# Fitting a minibinder to a DUF5615 domain

An exposed β-strand edge poses a particular chemical problem. Its backbone offers hydrogen bonds to any strand that lines up beside it, but a partner must also suit the greasy and charged side chains all around. Here the edge belongs to a DUF5615 domain-containing protein from Candidatus Roizmanbacteria, and the partner is an 82-residue minibinder.

Target sequence: MKFLVDENIPHSLIAFFIEKNYEILDVKNSKYHQANDEELSDLSVKENYIIITFDKDFLGIKKKQKQLRCIILNLSTLDVDYLKSYLEILFKKHKNILEKNNFLIFCKRDELVVF

Starting binder: LILPEDLEVYELDGDDFDDQVEEMAEIFVKMLYRRGGVPPNDVPEDVLRRAIEEEVREFFSDMSDEELEKMIDEVMERIREA

Computed backbone of the complex, before any changes:
């Protein structure tokens, strides 16, 4: 799986993906650092990335770009250890969702809401 | 922070407003039972409406205020009918 992290994702959370040998595009440190959400959406579909973001604006983008693959971390915390542990549960127990052709996963504390 | 052992999965992938209302009502009732074990009829009307508004605004943040109010009203009505 390939991941695209937007500029607001803490660098220490990026380490989770690197440690697991996932391909990751760190938008903040790439040629796409000035791309808007629609440009990132287009890139992710074209190059087969899953977007990792805090930005709920991707809910509206999913309606326009049905092929989007996105995870919104709506967890009201920047505690990186918590976020890593949450992603461990998601990737270990819900990999079947991540293998779909398109999805938006809205992450809440106790639930996933899949669009 | 306390992580659950697993995450409950709900689908909110309806294509039109009426499907989204139905899905939202089902999801909210399940969340209410899971979190507190309280049936919707046992929640004061104003408390229930505020809780629904919070969830609807979170999941449908791209809607206009007029559309959001309509969805909140219809979700409330659907929950009362159940």

All structures and changes in binding described here come from computation, and none has been measured.

At the start, binder residues 8–12 pair with the target strand around L112 and V114. The binder's N-terminal loop lies along the target helix bearing Y82, Y86 and I89, while binder helices 1 and 2 approach target K108, E111 and F115. Each design makes one or two swaps in the parent, the best binder so far, and is compared with it.

## The N-terminal loop and helix 2

What does I2→P do in the binder's N-terminal loop?

Predicted affinity is essentially unchanged, and the parent stays. Binder I2 only grazes target Y82, whereas the proline rests against target R109, as binder L1 now does too. Proline restricts the backbone, but neither that nor the new contacts brings an evident benefit.

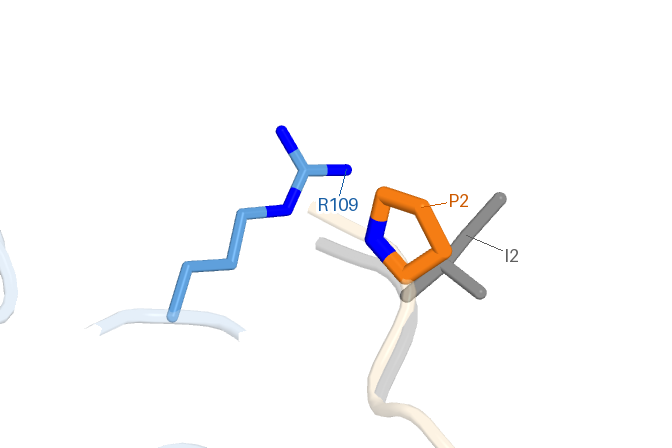
The I2→P swap beside target R109, with the old side chain gray, the new one orange and target residues blue. The close-ups each come from a single predicted structure, whose polar contacts are dashed; the text counts only contacts that most of the models share.

What comes of E55→L in helix 2 together with D62→N in the loop beyond?

The design ranks level with the parent and is set aside. Both swaps remove a negative charge: binder position 55 gives up its salt bridge to target K108, and position 62 loses one to target K63 while still touching target G60. These exposed ion pairs may be worth little, though the two effects could also cancel.

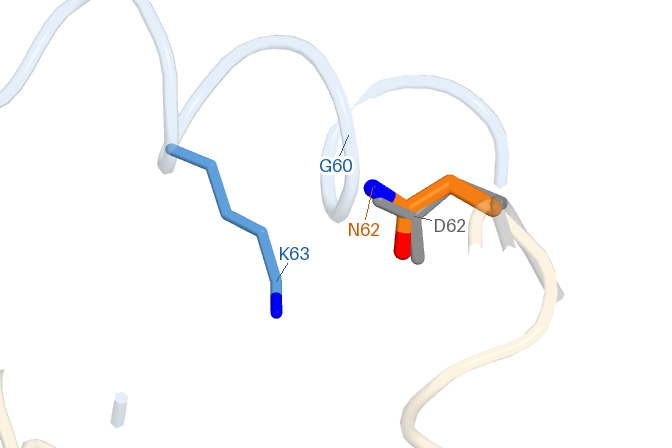
The D62→N swap with target G60 and K63.

How does the binder fare with L1→Q at its tip and E58→D in helix 2?

Predicted affinity increases, and this design becomes the parent. Binder Q1 keeps the leucine's contact with target Y82 but leaves target T77. The shorter D58 retains target F106 and the salt bridge to target K108, trading a hydrogen bond to target N74 for a bridge to target K56. An acid reaching both lysines is a plausible benefit, but the swaps are not tested separately.

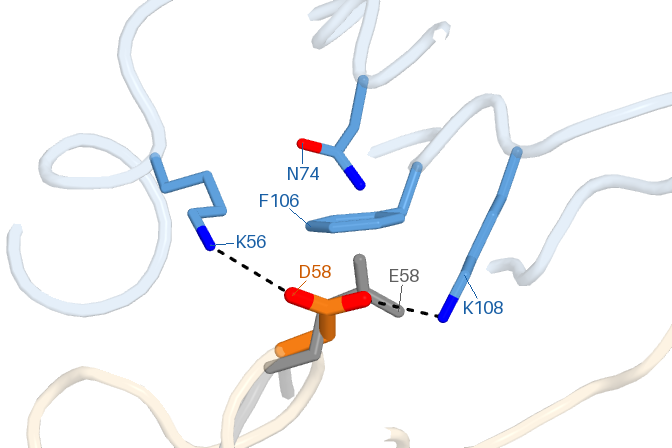
The E58→D swap among target K56, N74, F106 and K108.

What follows from reversing a charge in the N-terminal loop with E5→R?

The swap is predicted to improve binding and is carried forward. Binder E5 makes a backbone hydrogen bond to target K93, while the arginine only brushes target I89 and K93. Meanwhile, binder P4 leaves target D110 and settles against target Y82, S85 and I89. The gain may therefore come from reseating the loop, since the arginine itself touches so little.

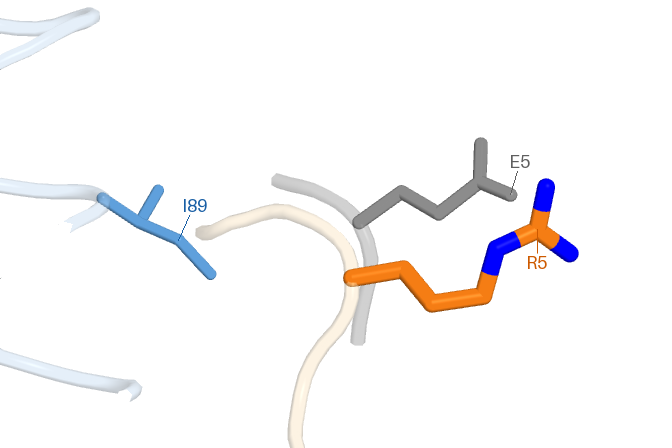
The E5→R swap near target I89.

What does I2→P do in a loop that now carries Q1 and R5?

This time the design ranks lower, so I2 stays. Both isoleucine and proline make only glancing contact with target Y82, and binder P4 loses target S85, although other contacts appear further along. The effect of proline seems to depend on the surrounding loop.

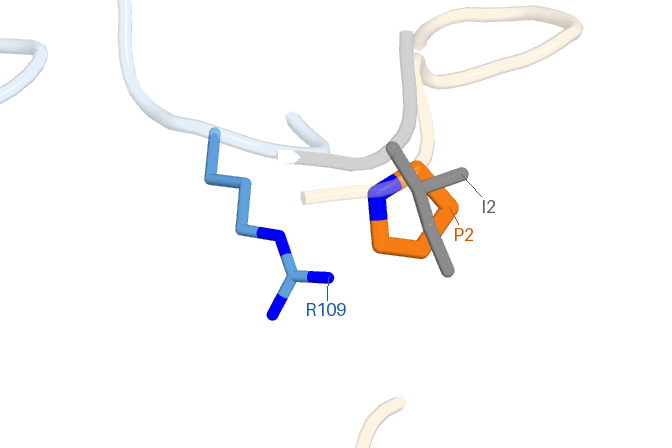
The I2→P swap with target R109.

## The paired strand and its neighbours

What happens when E8→N in the strand accompanies M31→G in helix 1?

The pair is expected to reduce affinity and is dropped. Binder N8 preserves the backbone pairing with target D110 and L112 and adds hydrogen bonding to D110. Glycine, however, loses most of the methionine's contact with target E111 and tends to destabilize helices. Either swap could be responsible.

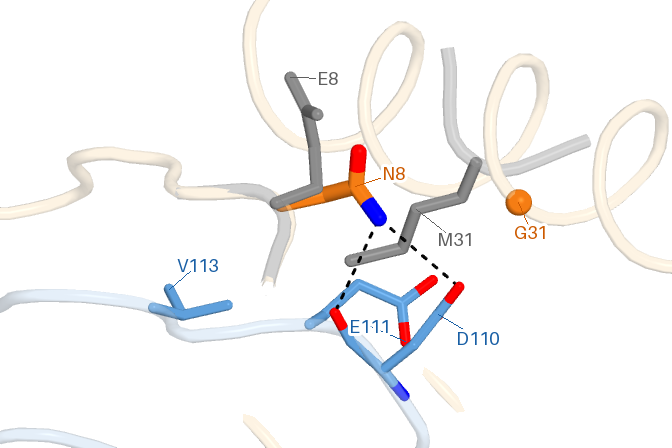
The E8→N and M31→G swaps with target D110, E111 and V113.

And if E8→N comes with L32→F in helix 1?

Predicted affinity decreases sharply, and the parent stands. Binder N8 again holds the pairing and bonds to target D110, but binder P4 slips from target S85 and I89. Neither residue at binder position 32 has a lasting contact with the target. The larger ring might disturb the binder's own fold, though this pair cannot establish that.

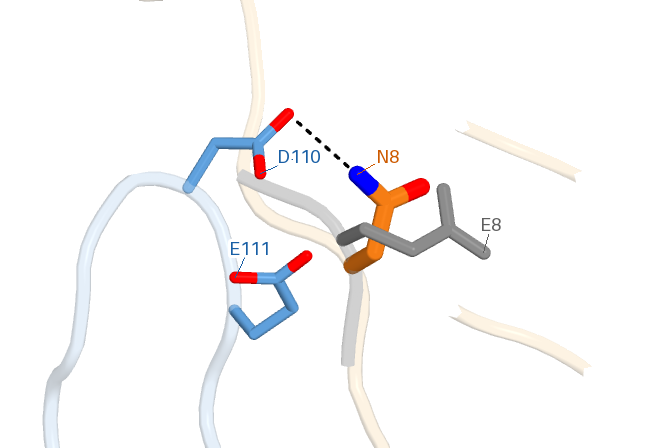
The E8→N swap beside target D110 and E111.

What is the effect of L7→Y just before the strand and V9→I within it?

By the model, this binder is much less likely to bind, and neither swap is kept. Like the leucine, binder Y7 lies against target Y86, I89, L90, D110 and L112; it also hydrogen-bonds to the Y86 backbone and exchanges target H94 for E111. Binder I9 touches target H94 and L112, as valine does. Both replacements are larger, so crowding of this mostly hydrophobic patch is a reasonable guess.

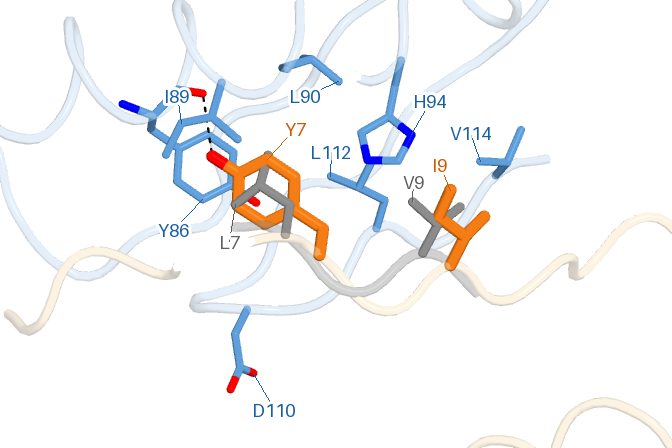
The L7→Y and V9→I swaps with target Y86, I89, L90, H94, D110, L112 and V114.

Where do Y10→H in the strand and I27→V in helix 1 lead?

Together they are expected to enhance affinity, giving a new parent. Binder H10 maintains the backbone pairing with target L112 and V114 and the contact with target V113, and it hydrogen-bonds to target E111, which tyrosine merely leans on. Binder V27 comes just within reach of target V113, and binder E11 gains a salt bridge to target K100 and contact with V114. A compact polar ring may suit the neighbouring acid, but the credit belongs to the pair.

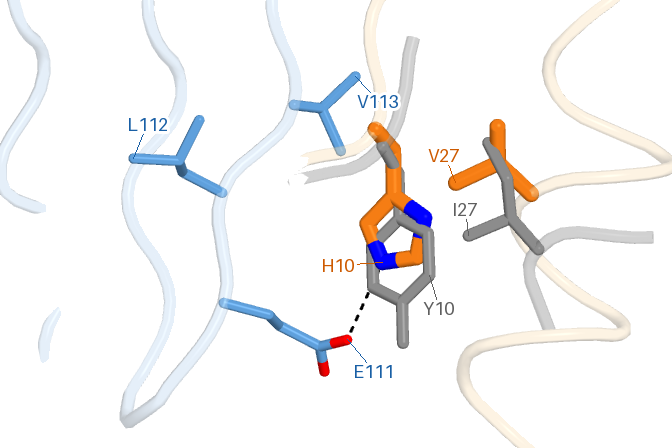
The Y10→H and I27→V swaps with target E111, L112 and V113.

## Helix 1 and the strand edge

What results from combining I2→P with F17→W in helix 1?

Predicted binding holds steady, and the parent is retained. Binder P2 remains at the fringe, near target Y82. Binder W17 covers the same target residues as phenylalanine, L59, K63 and F115, so this surface appears able to accept a larger aromatic ring.

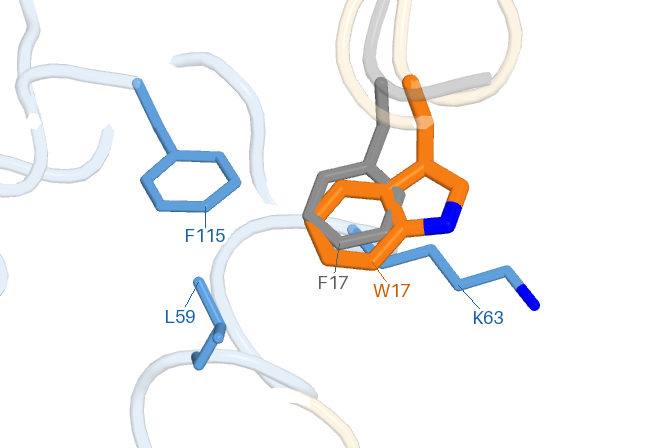
The F17→W swap against target L59, K63 and F115.

What does E8→N do on its own?

It is predicted to impair binding, so E8 remains. The backbone pairing survives, and binder N8 hydrogen-bonds to target E111 where the glutamate simply rests against it. However, binder R34 loses its salt bridge to E111, and binder M31 leaves target K108. The new bond may come at the expense of its neighbours.

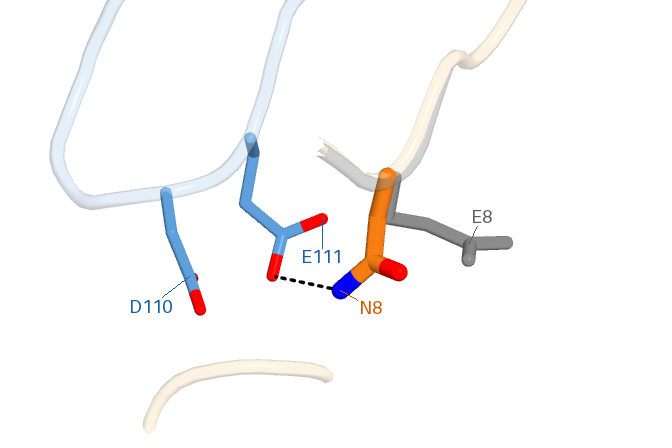
The E8→N swap with target D110 and E111.

How does the design respond to E11→K in the strand plus R34→I in helix 1?

It ranks far lower and is discarded. Binder K11 puts a positive charge beside target K100, replacing a salt bridge, and loses contact with target V114. Binder I34 hardly reaches target E111, whereas arginine bridges target D110 and E111 and bonds to the D110 backbone. Lost charge pairing is the likely cause, though each swap's share is unknown.

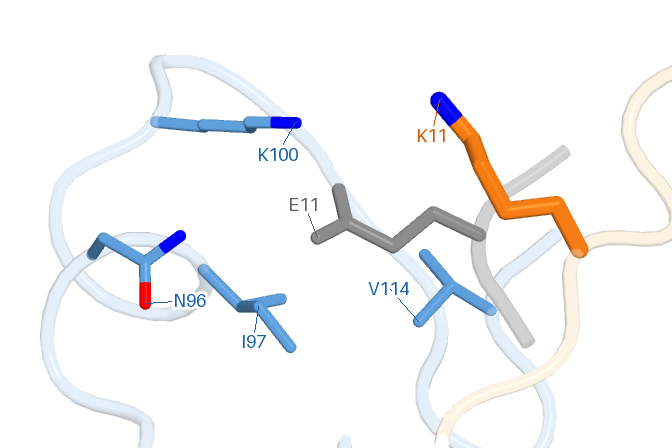
The E11→K swap near target N96, I97, K100 and V114.

What if F17→W is paired with F28→L, both in helix 1?

A large drop in predicted affinity follows, leaving the parent in place. Binder W17 now has no persistent hold on the target, and binder L12 and Q20 lose contacts with target V114 and F115, respectively. Binder position 28 stays off the target either way. Since tryptophan is tolerated alongside P2, suspicion falls on F28→L or the combination, perhaps through altered packing inside the binder.

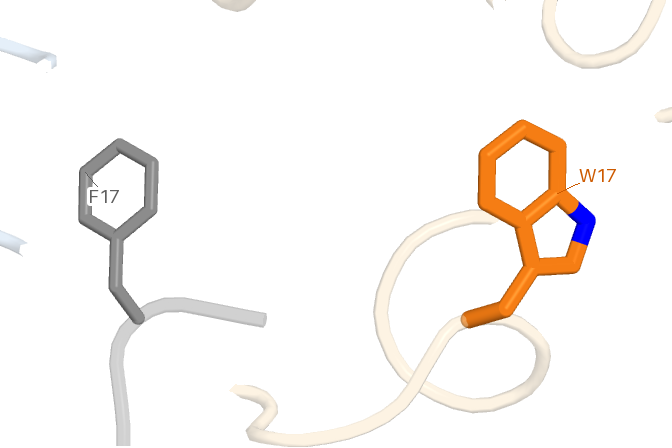
The F17→W swap, with the old binder laid onto the new pose and no target residue close enough to draw.

How do V9→M in the strand and F17→L in helix 1 work out?

They are predicted to impair binding severely and are not kept. Binder M9 adds target V114 to the valine's partners, H94 and L112. Binder L17 still meets target L59, K63 and F115, though binder F59 loses F115. Methionine may fit the strand poorly, or leucine may cover less than a ring does; the contacts do not settle it.

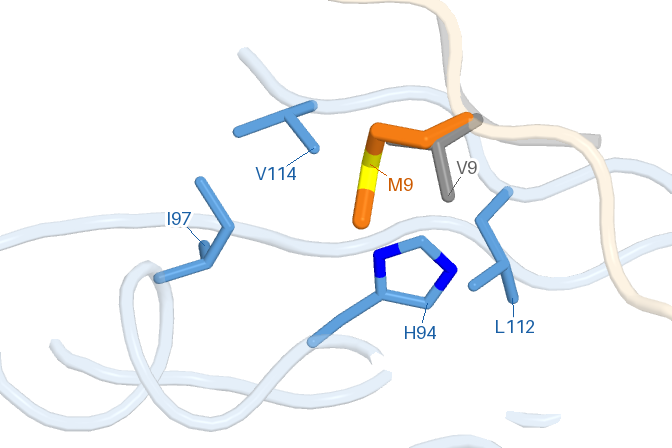
The V9→M swap among target H94, I97, L112 and V114.

What happens when E8→N is joined by D16→T, just before helix 1?

The model finds binding about as likely as before, and the parent continues. Binder N8 keeps the pairing and hydrogen-bonds to target D110, while neither aspartate nor threonine at binder position 16 engages the target. As E8→N alone ranks lower on this parent, threonine may compensate, but the contacts do not show how.

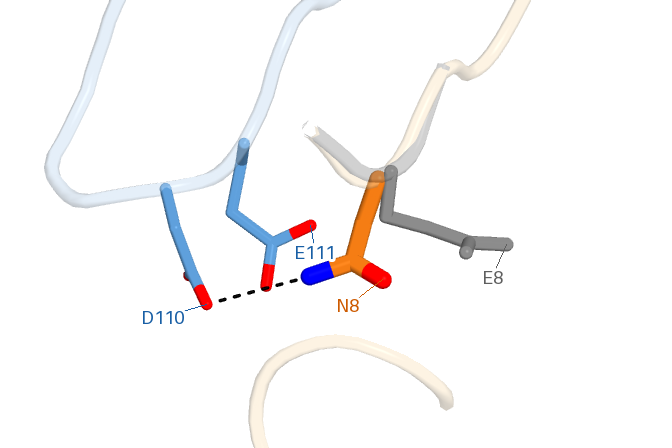
The E8→N swap next to target D110 and E111.

## The loop beside target K93

What does R5→K change in the N-terminal loop?

Expected affinity is much the same, so R5 stays. Binder K5 forms a backbone hydrogen bond to target K93, which arginine only skims. The original glutamate makes that bond too, suggesting that it is not what sets these residues apart.

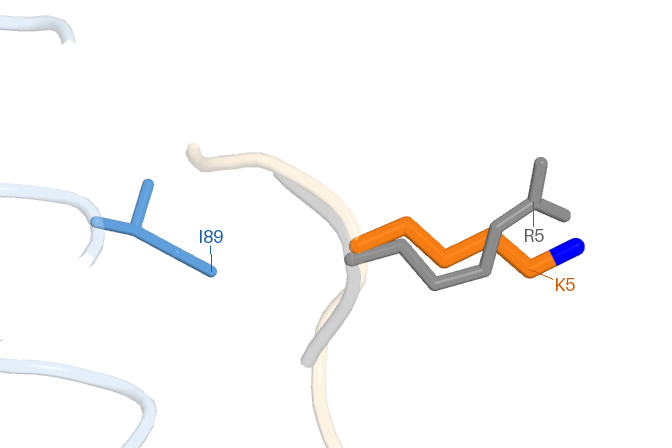
The R5→K swap near target I89.

## What the target wants

The best design carries L1→Q, E5→R, Y10→H, I27→V and E58→D. It ranks far above the starting binder, and its interface is predicted with confidence.

Final binder: QILPRDLEVHELDGDDFDDQVEEMAEVFVKMLYRRGGVPPNDVPEDVLRRAIEEEVRDFFSDMSDEELEKMIDEVMERIREA

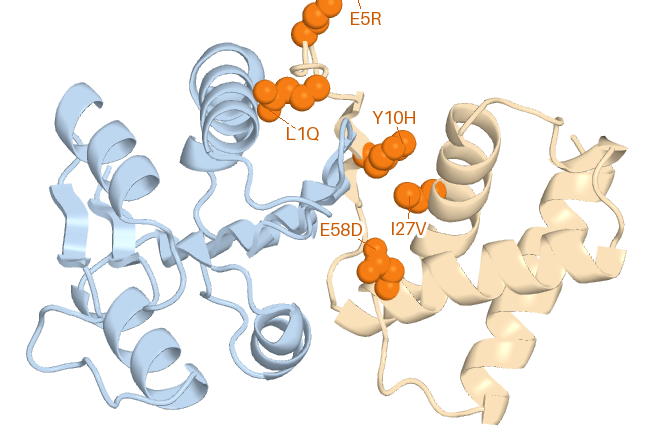
The whole final complex, with the target pale blue, the binder pale orange and side chains that differ from the start as orange spheres.

The predictions favor a binder strand whose positions 8, 10 and 12 pair with the backbone of target D110, L112 and V114. Hydrophobic side chains flank it: binder L3, P4 and L7 line the target's Y82–I89 helix, V9 meets target H94 and L112, and L12, F17, M24 and F59 gather around target F115. Modest aliphatic residues at binder positions 7 and 9 and an aromatic ring at 17 are the best-supported choices, although that evidence comes from paired swaps.

Around this core, the favored design matches polar partners: binder H10 with target E111, binder E11 with target K100, binder R34 with target D110 and E111, and binder D58 with target K56 and K108. At binder position 5, arginine is preferred to glutamate, and lysine serves about equally.

The predictions argue against proline at binder position 2 or asparagine at 8 as lone swaps, against enlarging 7 and 9 together, and against undoing the charge pairs at 11 and 34 together. They also suggest caution with binder M31, and with F28 and L32, which may support the fold without touching the target.